Designing a minibinder against orotate phosphoribosyltransferase

The target is orotate phosphoribosyltransferase from a Chloroflexota bacterium; the sequence used may be one domain of it.
Target sequence: MVQTERMTGLINEVRAAGFLTEGHFKFRSGLHSLVLLDRDRLLSDPHLASRMGYAIAKHYFLNRADVVATPSVWGAGLAQWVGYFLEPRRPVVYPTSNMEFSPAAREQLNGKRVLIIDNLVLSGRTIQEFVQAVARAEGMPIGIGALADFSGIEFPIPVFGLLNPSLGIFDPAKCPECAAGNSAVEVGY
Starting binder, the first reference, 63 residues: FELNPDDENFTVEEVRELLDEGIINEDEAEITVKFMEKFREEFGEPSDEEYEEIKRIVREAKQ

A model of the two together, with the target as the first chain:
């Protein structure tokens, strides 16, 4: 695979724009991270969002997803781009506020292969709950796509992140920056 | 911190390898051409030369 040459386009743009930063960050999950993605700026830019959606759709091109589903407002734009680029194009389904589905949404999920898209996987709790919600609607979750997976969890279905920060994610007790006495910056995720 | 190595788009090498190894069949290879078409329409790449070569590889696999 000539991955280095191909990856430089999107990754270089993300780095050059300053959307990938190194530091000491504390997530709402309680985990610490040595890197941060500026999700808000990345997903507010249609050019970057569309390229990221394409990359996720490409990753899953053989999985024959029937429908795309997303648990979050921040994941919705990315999910629309993923559905747009899948071949053939696929509908995108959204939950209600209580992690349930309307009757019409259940009809779109029932018996279908469901590709789940979110912006970031942080603690993994939202995704785990949403996988169960899709299963309760009789959908078949086949994979998860996101900008990055910060959870450190092994899921029972594939997870594809455009960025893989796993070596830089720690419980506070094992965090090298905490051991060095450095303060963490709290992030709203 | 490690970046995911997956390419943004399909390459001639990638498509040929997938076909040669039997990972994809000719119908699935046709999907890679459609992905390339969408990428070209939205983002303006790859070059005509690379795109035509992938289409040639897929046509050969179907025969």
């Amino acid at each position: 695979m000539v991955q280095t040459e191909r990856m430089t386009g999107l990754i270089n743009e993300v780095r050059a724009a300053g959307f990938l930063t190194e530091g000491h960050f504390k997530f709402r999950s309680g985990l610490h991270s040595l890197v941060l993605l500026d999700r808000d700026r990345l997903l507010s830019d249609p050019h970057l969002a569309s390229r990221m959606g394409y990359a996720i759709a490409k990753h899953y091109f053989l999985n024959r997803a029937d429908v795309v589903a997303t648990p979050s407002v921040w994941g919705a734009g990315l999910a629309q781009w993923v559905g747009y680029f899948l071949e053939p194009r696929r509908p995108v389904v959204y939950p209600t506020s209580n992690m349930e589905f309307s009757p019409a949404a259940r009809e779109q999920l029932n018996g279908k292969r469901v590709l789940i898209i979110d912006n970031l996987v942080l603690s993994g709790r939202t995704i785990q709950e949403f996988v169960q919600a899709v299963a309760r609607a009789e959908g078949m979750p086949i994979g998860i796509g996101a900008l990055a997976d910060f959870s450190g969890i092994e899921f029972p279905i594939p997870v594809f992140g455009l960025l893989n920060p796993s070596l830089g994610i720690f419980d506070p007790a094992k965090c090298p920056e905490c051991a060095a006495g450095n303060s963490a910056v709290e992030v709203g995720y | 911190f490690e970046l995911n190595p997956d390419d943004e788009n399909f390459t001639v090498e990638e498509v040929r390898e997938l076909l040669d190894e039997g990972i994809i069949n000719e119908d699935e290879a046709e999907i890679t051409v459609k992905f390339m078409e969408k990428f070209r329409e939205e983002f303006g790449e790859p070059s005509d030369e690379e795109y035509e070569e992938i289409k040639r590889i897929v046509r050969e696999a179907k025969q």
Every structure and every outcome described here is a model's prediction, not a laboratory measurement.

1. What happens when two charged binder residues are replaced, D7K in the N-terminal loop and K34I in helix 2? Prediction: binding is improved, and both mutations carry forward into the reference. Before the change, D7 lies against the target's R6, and K34 lies against the target's E87. Afterwards K7 forms a hydrogen bond through its backbone to the target's K58, while I34 still rests on E87. The binder's I31 and F35 lose their own contacts with E87. Apart from the new backbone bond, the contacts do not explain the gain, and the two mutations cannot be separated.

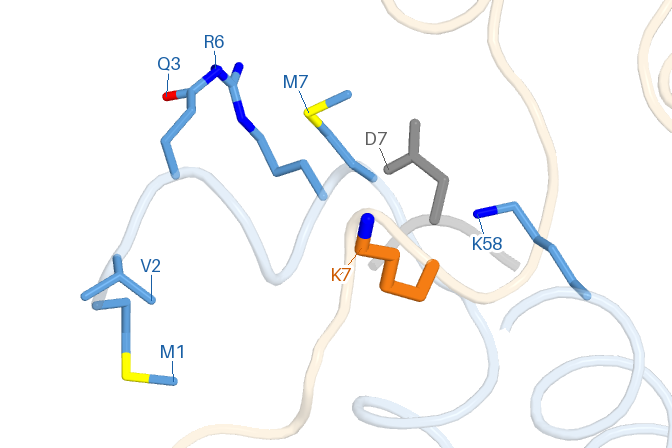
Close-up of D7K near the target's R6 and K58, with the old side chain in gray, the new one in orange and the target's residues in blue. Throughout, dashed lines are the polar contacts of just the one model drawn; the discussion ignores those that don't recur across predictions.

2. Can the loop residue E8 become a large aromatic, while helix 2 takes two conservative changes? The variant combines E8W, I34L and K38R. Prediction: the modelled interface deteriorates badly, and the reference stays as it was. In the reference, E8 makes a salt bridge with the target's R51 and a hydrogen bond to the backbone of L10; W8 makes no lasting contact. L34 still touches E87. R38 keeps the salt bridge to E87, but now sits close to the target's R89, which has the same charge. The whole binder also settles differently. A likely contributor is the lost charge pair at R51, since tryptophan is uncharged, though three mutations share the result.

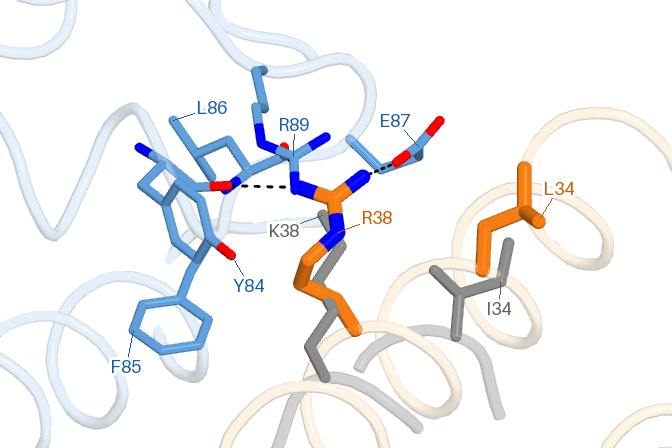
Close-up of K38R and I34L beside the target's Y84, F85, L86, E87 and R89.

3. What if N9Q lengthens a side chain in the first loop, E42V removes a charge from helix 2, and S47P stiffens the loop after it? Prediction: binding is improved, and all three mutations join the reference. Q9 keeps what N9 had, a hydrogen bond to the target's Y54 and packing against it. V42 gives up a hydrogen bond to Y84 but still lies against Y84 and F85. P47, like S47, stays clear of the target. The binder shifts a little, so F35 gains F85 and L86 while F1 and L3 lose some neighbors. One plausible reason is that nonpolar valine suits the aromatic surface of Y84 and F85 better than a charged glutamate, but no variant tests it alone.

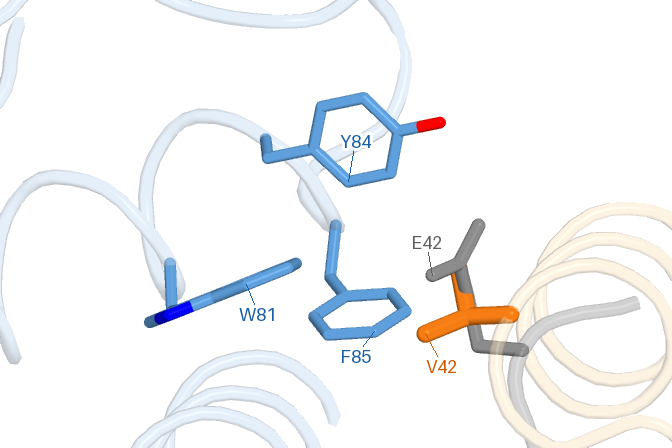
Close-up of E42V beside the target's W81, Y84 and F85.

4. How much freedom does the first loop have? This variant carries D6E and F10P there, and P47S returns position 47 to its original serine. Prediction: binding is sharply reduced, so the reference stands. The model no longer places the binder reliably, which leaves no new contacts to compare. In the reference, D6 only grazes the target's E5 and T8, F10 packs against K58 and F61, and P47 touches nothing. The loss of F10 is a reasonable suspect, because proline has no aromatic ring to set against F61, but the blame cannot be assigned with certainty.

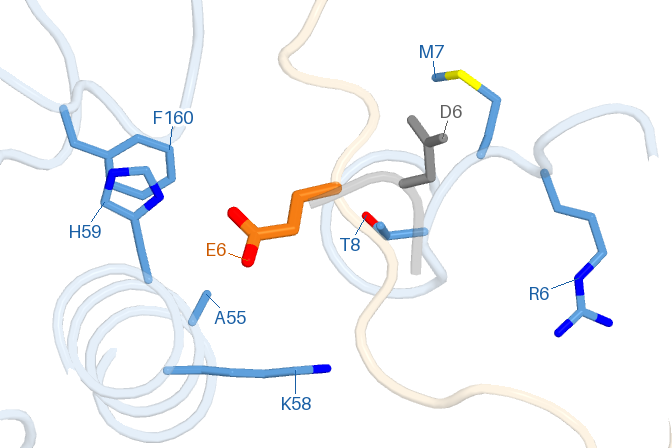
Close-up of D6E near the target's R6, K58, H59 and F160.

5. Does more greasy surface help? E2F and E8M replace two loop acids, and F39L trims an aromatic in helix 2. Prediction: binding is reduced, and none of the three is kept. F2 does find new company, the target's E13, V14, L42 and L48, where E2 had no lasting contact. M8 lies against R51 and Y54 but cannot keep the salt bridge that E8 made with R51. L39 still touches Y54. As the binder shifts, Q9 loses Y54 and the binder's E28 loses its salt bridge with the target's R64. The inference is that added nonpolar contact does not repay the lost charge pairs.

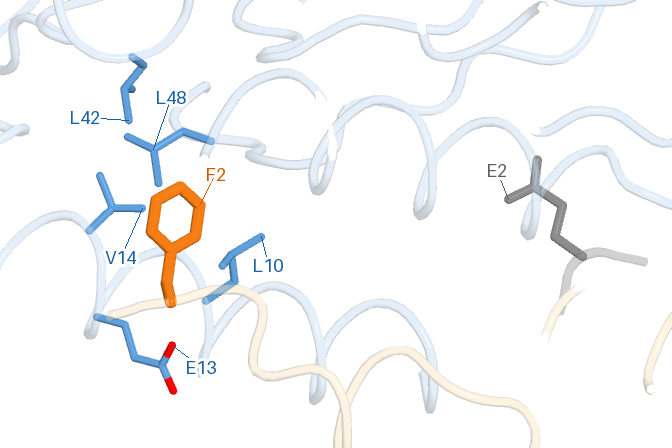
Close-up of E2F near the target's L10, E13, V14, L42 and L48, with the old binder laid onto the new pose.

6. What does a single carbon matter? Q9N shortens the loop side chain back to the starting residue, and M36I reshapes a side chain in helix 2. Prediction: the modelled interface is worse, and Q9 and M36 remain in the reference. Yet N9 keeps both the hydrogen bond and the packing with the target's Y54, and I36 grazes Y54 just as M36 did. The only listed loss is F35's contact with L86, after a small shift. The contacts therefore explain little. Asparagine's shorter reach may hold Y54 less well, but M36I could equally be responsible.

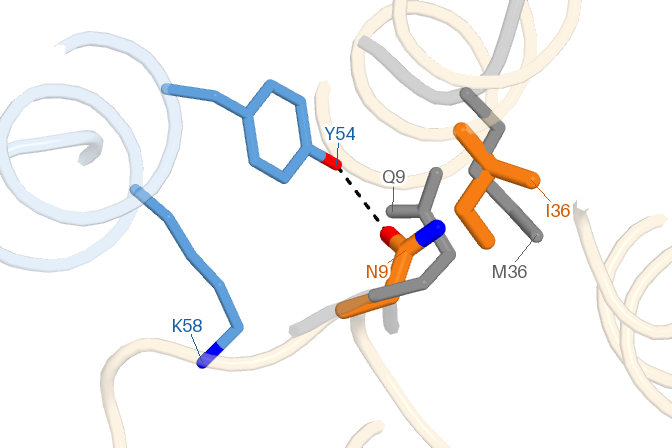
Close-up of Q9N and M36I near the target's Y54 and K58.

7. Can the start of helix 2 be rebuilt? N25D changes the loop before it, and I31K and T32I swap the characters of two neighboring residues in the helix. Prediction: binding improves, and the reference takes up all three mutations. K31 rests on the target's F61 and E87, as I31 did, and I32 stays against F61, as T32 did. D25 makes no lasting contact, as before. Elsewhere, the binder's L18 gains L62 and the backbone of I23 gains a hydrogen bond to R64, while F35 loses L86. A fair inference is that lysine's positive charge suits a place beside the negative E87, though the gain belongs to the group.

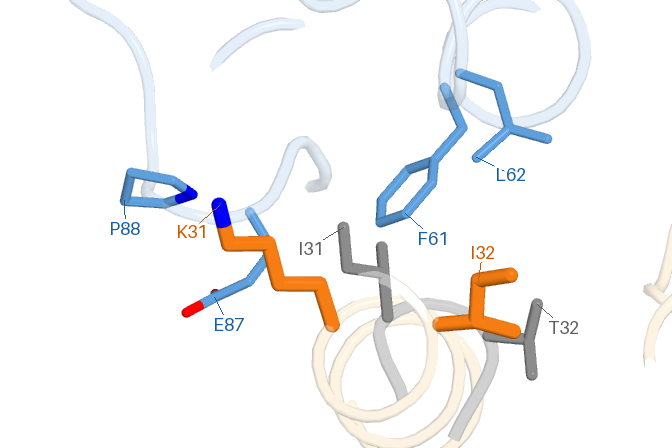
Close-up of I31K and T32I beside the target's F61, L62, E87 and P88.

8. What if the polar anchors are altered on both sides of the interface? The variant carries Q9L in the loop, with I32Y and K38N in helix 2. Prediction: binding falls heavily, and the reference is unchanged. L9 loses both contacts with the target's Y54, leaving only a backbone hydrogen bond to K58. Y32 still packs against F61. N38 keeps F85 but loses the salt bridge to E87 and the hydrogen bonds to the backbone of Y84, F85 and L86. The binder's E14 also loses its salt bridge with K58. Asparagine is shorter than lysine and uncharged, which probably accounts for part of the damage.

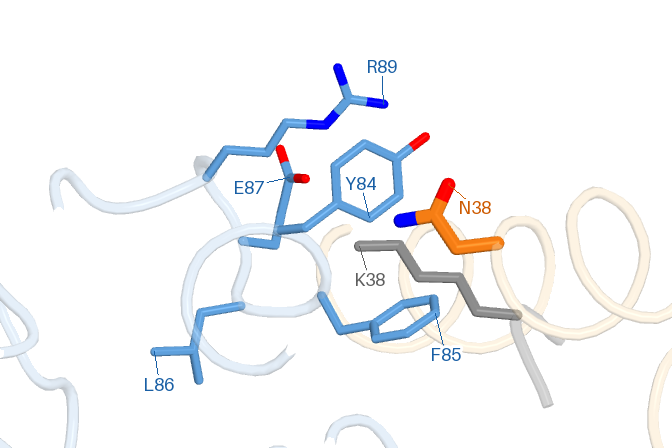
Close-up of K38N beside the target's Y84, F85, L86, E87 and R89.

9. Do three modest changes of size add up? D6S shrinks a loop acid, L18F enlarges a side chain in helix 1, and F35Y adds a hydroxyl in helix 2. Prediction: the modelled interface deteriorates sharply, so the reference holds. D6 now has a hydrogen bond to the target's H59 and packs against F160; S6 has neither. F18 loses L62. Y35 keeps most of F35's contacts and gains a hydrogen bond to the backbone of A57, but loses F85. The binder's E8 also loses its salt bridge with R51. Serine, smaller and uncharged, may simply be too little at position 6, but the other two mutations may matter as much.

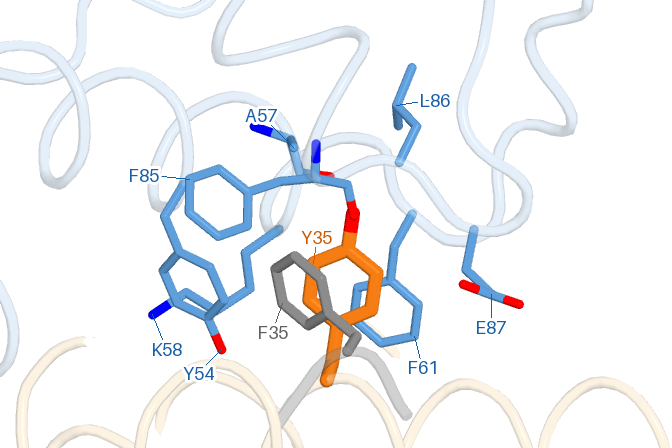
Close-up of F35Y beside the target's Y54, A57, K58, F61 and F85.

10. Could aromatic residues replace polar ones here? Q9Y in the loop and K38F in helix 2 try this, while F39M removes a ring next door. Prediction: binding is much reduced, and the reference does not move. Y9 loses its side-chain contacts with Y54 and keeps only a backbone hydrogen bond to K58. F38 lies against Y54 and F85, but K38's salt bridge to E87 and its hydrogen bonds to the target's backbone are gone. M39 still touches Y54 but no longer R51, and both V42 and F43 lose F85. Phenylalanine has no charge to offer E87, which is a likely part of the cost.

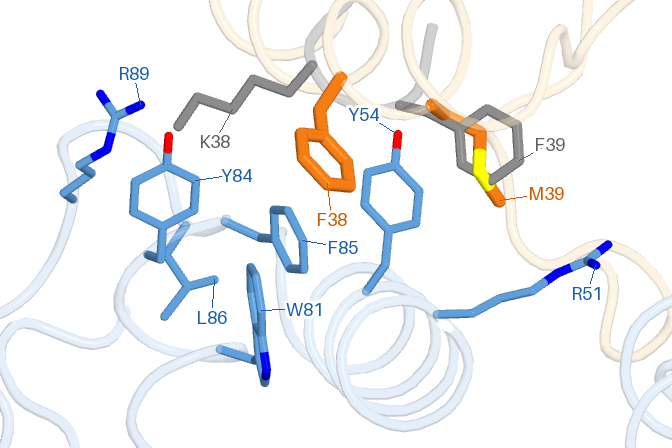
Close-up of K38F and F39M beside the target's R51, Y54, Y84, F85 and R89.

11. What do charge-preserving swaps do away from the interface? D20E sits in helix 1 and K62R near the end of helix 3. Prediction: binding is essentially unchanged, and the reference keeps D20 and K62. Neither position has a lasting contact with the target before or after. With the charge preserved and no partner across the interface, little change is what one would expect.

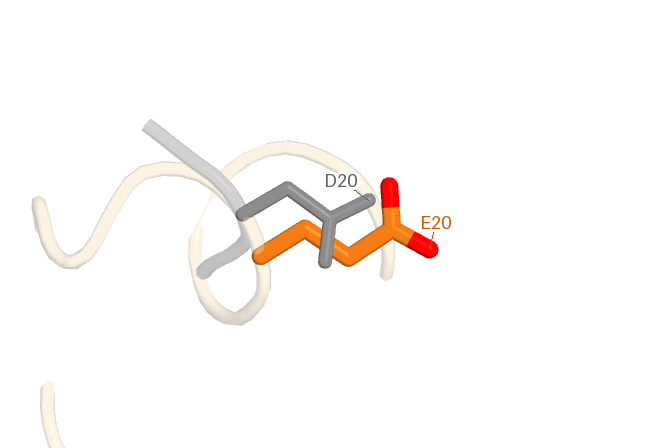
Close-up of D20E, with no target residue close enough to be drawn.

12. Is the first loop more tolerant of K7M and F10Q? Prediction: no; binding drops severely, and the reference survives intact. The model again fails to settle on a reliable placement, so the new contacts cannot be read. In the reference, K7 makes a backbone hydrogen bond to the target's K58, and F10 packs against K58 and F61. Glutamine is polar and has no ring, so it is probably a poor substitute against F61, although K7M may share the blame.

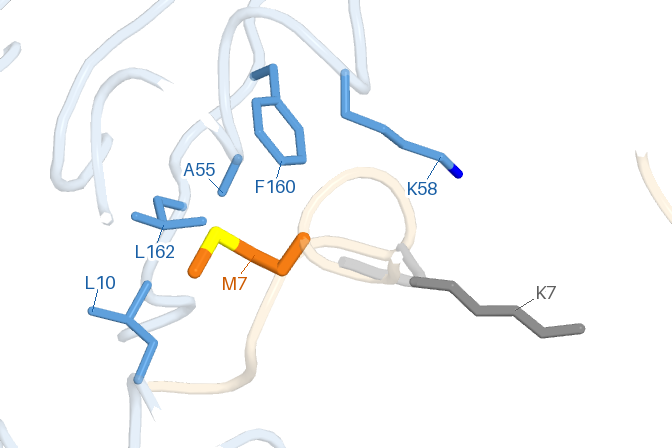
Close-up of K7M near the target's L10, A55, K58, F160 and L162, with the variant laid onto the earlier design's pose.

13. Can charges change at the edges? E2K reverses one in the first loop, E50D shortens an acid in helix 3, and E60R reverses another there. Prediction: binding is about the same, and the reference is retained. K2 loses the backbone-to-backbone hydrogen bond that E2 made with the target's N164, while the binder's P5 gains contact with R6. Positions 50 and 60 touch nothing lasting in either version. That one backbone bond seems to be dispensable, at least in this combination.

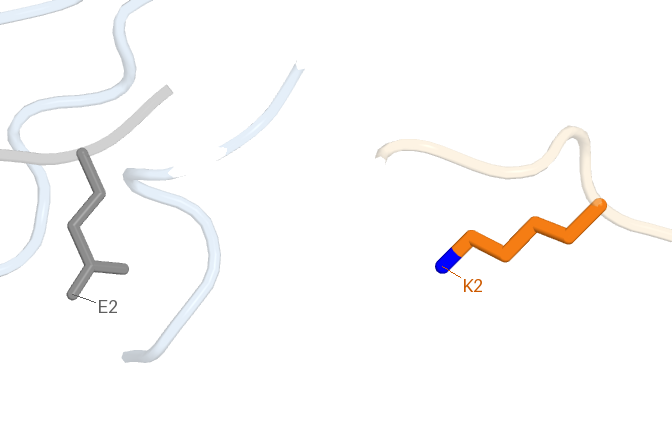
Close-up of E2K, with the old binder laid onto the new pose and no target residue close enough to be drawn.

14. Is any acid good enough at position 6? D6E tests this alongside E2R in the same loop and M36L in helix 2. Prediction: binding is far weaker, and the reference stays put. E6 loses both the hydrogen bond to the target's H59 and the packing on F160. R2 loses the backbone bond to N164, and L36 loses even the faint touch M36 had with Y54. The binder lands in a different arrangement. Since glutamate has aspartate's charge but a longer side chain, size may matter at position 6 as well as charge.

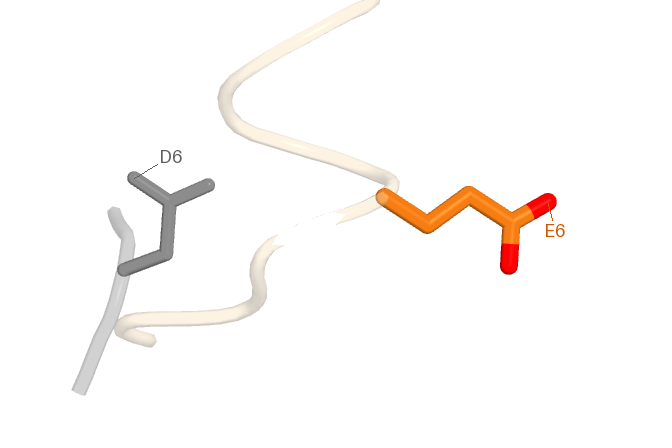
Close-up of D6E, with the old binder laid onto the new pose and no target residue close enough to be drawn.

15. What if nonpolar residues are exchanged more gently, with E2V in the loop, L18F in helix 1 and F39L in helix 2? Prediction: the modelled interface deteriorates greatly, and the reference is kept. V2 retains the backbone bond with the target's N164 and adds L167. F18 stays against L62. L39 keeps Y54 but loses R51. Leucine lacks phenylalanine's ring, which may weaken this spot, but so small a change in contacts does not explain so large a drop.

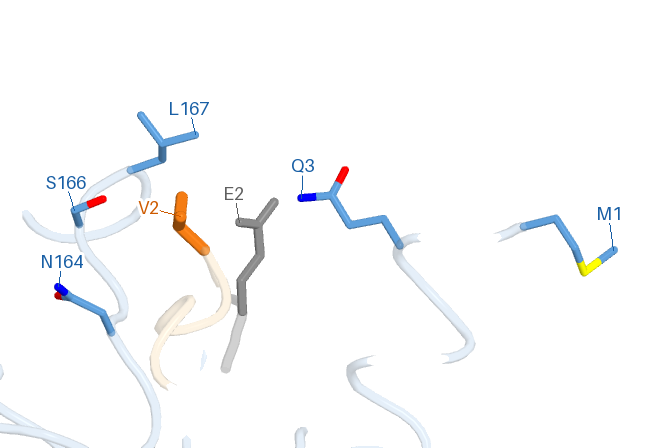
Close-up of E2V near the target's M1, Q3, N164, S166 and L167.

The best design overall is therefore the variant from the seventh trial, carrying D7K, K34I, N9Q, E42V, S47P, N25D, I31K and T32I. Its predicted binding is much improved over the starting binder.
Final sequence: FELNPDKEQFTVEEVRELLDEGIIDEDEAEKIVIFMEKFREVFGEPPDEEYEEIKRIVREAKQ

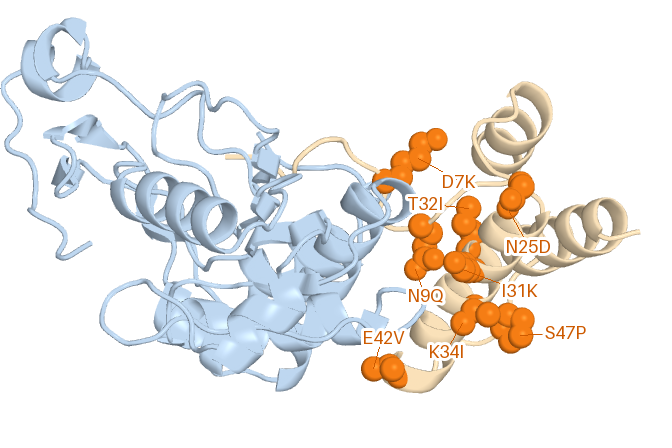
The whole final complex, with the target in pale blue, the binder in pale orange and the side chains that differ from the start shown as orange spheres.

What does this target want from a binder? The predictions favor a first loop that combines greasy and polar anchors. F1 sits among the target's L20, V35, L37, F150 and P165, and F10 lies on K58 and F61; both replacements of F10 came with the loss of a reliable placement. D6 reaches H59 and F160, and neither serine nor glutamate has served there. E8 pairs with R51, and uncharged substitutes accompany losses. Glutamine is the favored residue at position 9, facing Y54, while asparagine, leucine and tyrosine all appear in weaker variants.

On helix 2, the predictions favor a lysine at position 38, which pairs with E87 and bonds to the nearby backbone. Even arginine, which keeps the pairing, belongs to a variant that fails. Aromatic F35 and F39 suit the surface around Y54, nonpolar V42 suits F85, and K31 and I32 suit the patch formed by F61 and E87.

Avoid removing charges that have partners, adding positive charge near R89, or trading polar anchors for greasy bulk. Position 2 appears to tolerate lysine, and positions 20, 50, 60 and 62, away from the target, tolerate similar or even reversed charges. Most of these lessons come from mutations made together, so they are best treated as leads to test one at a time.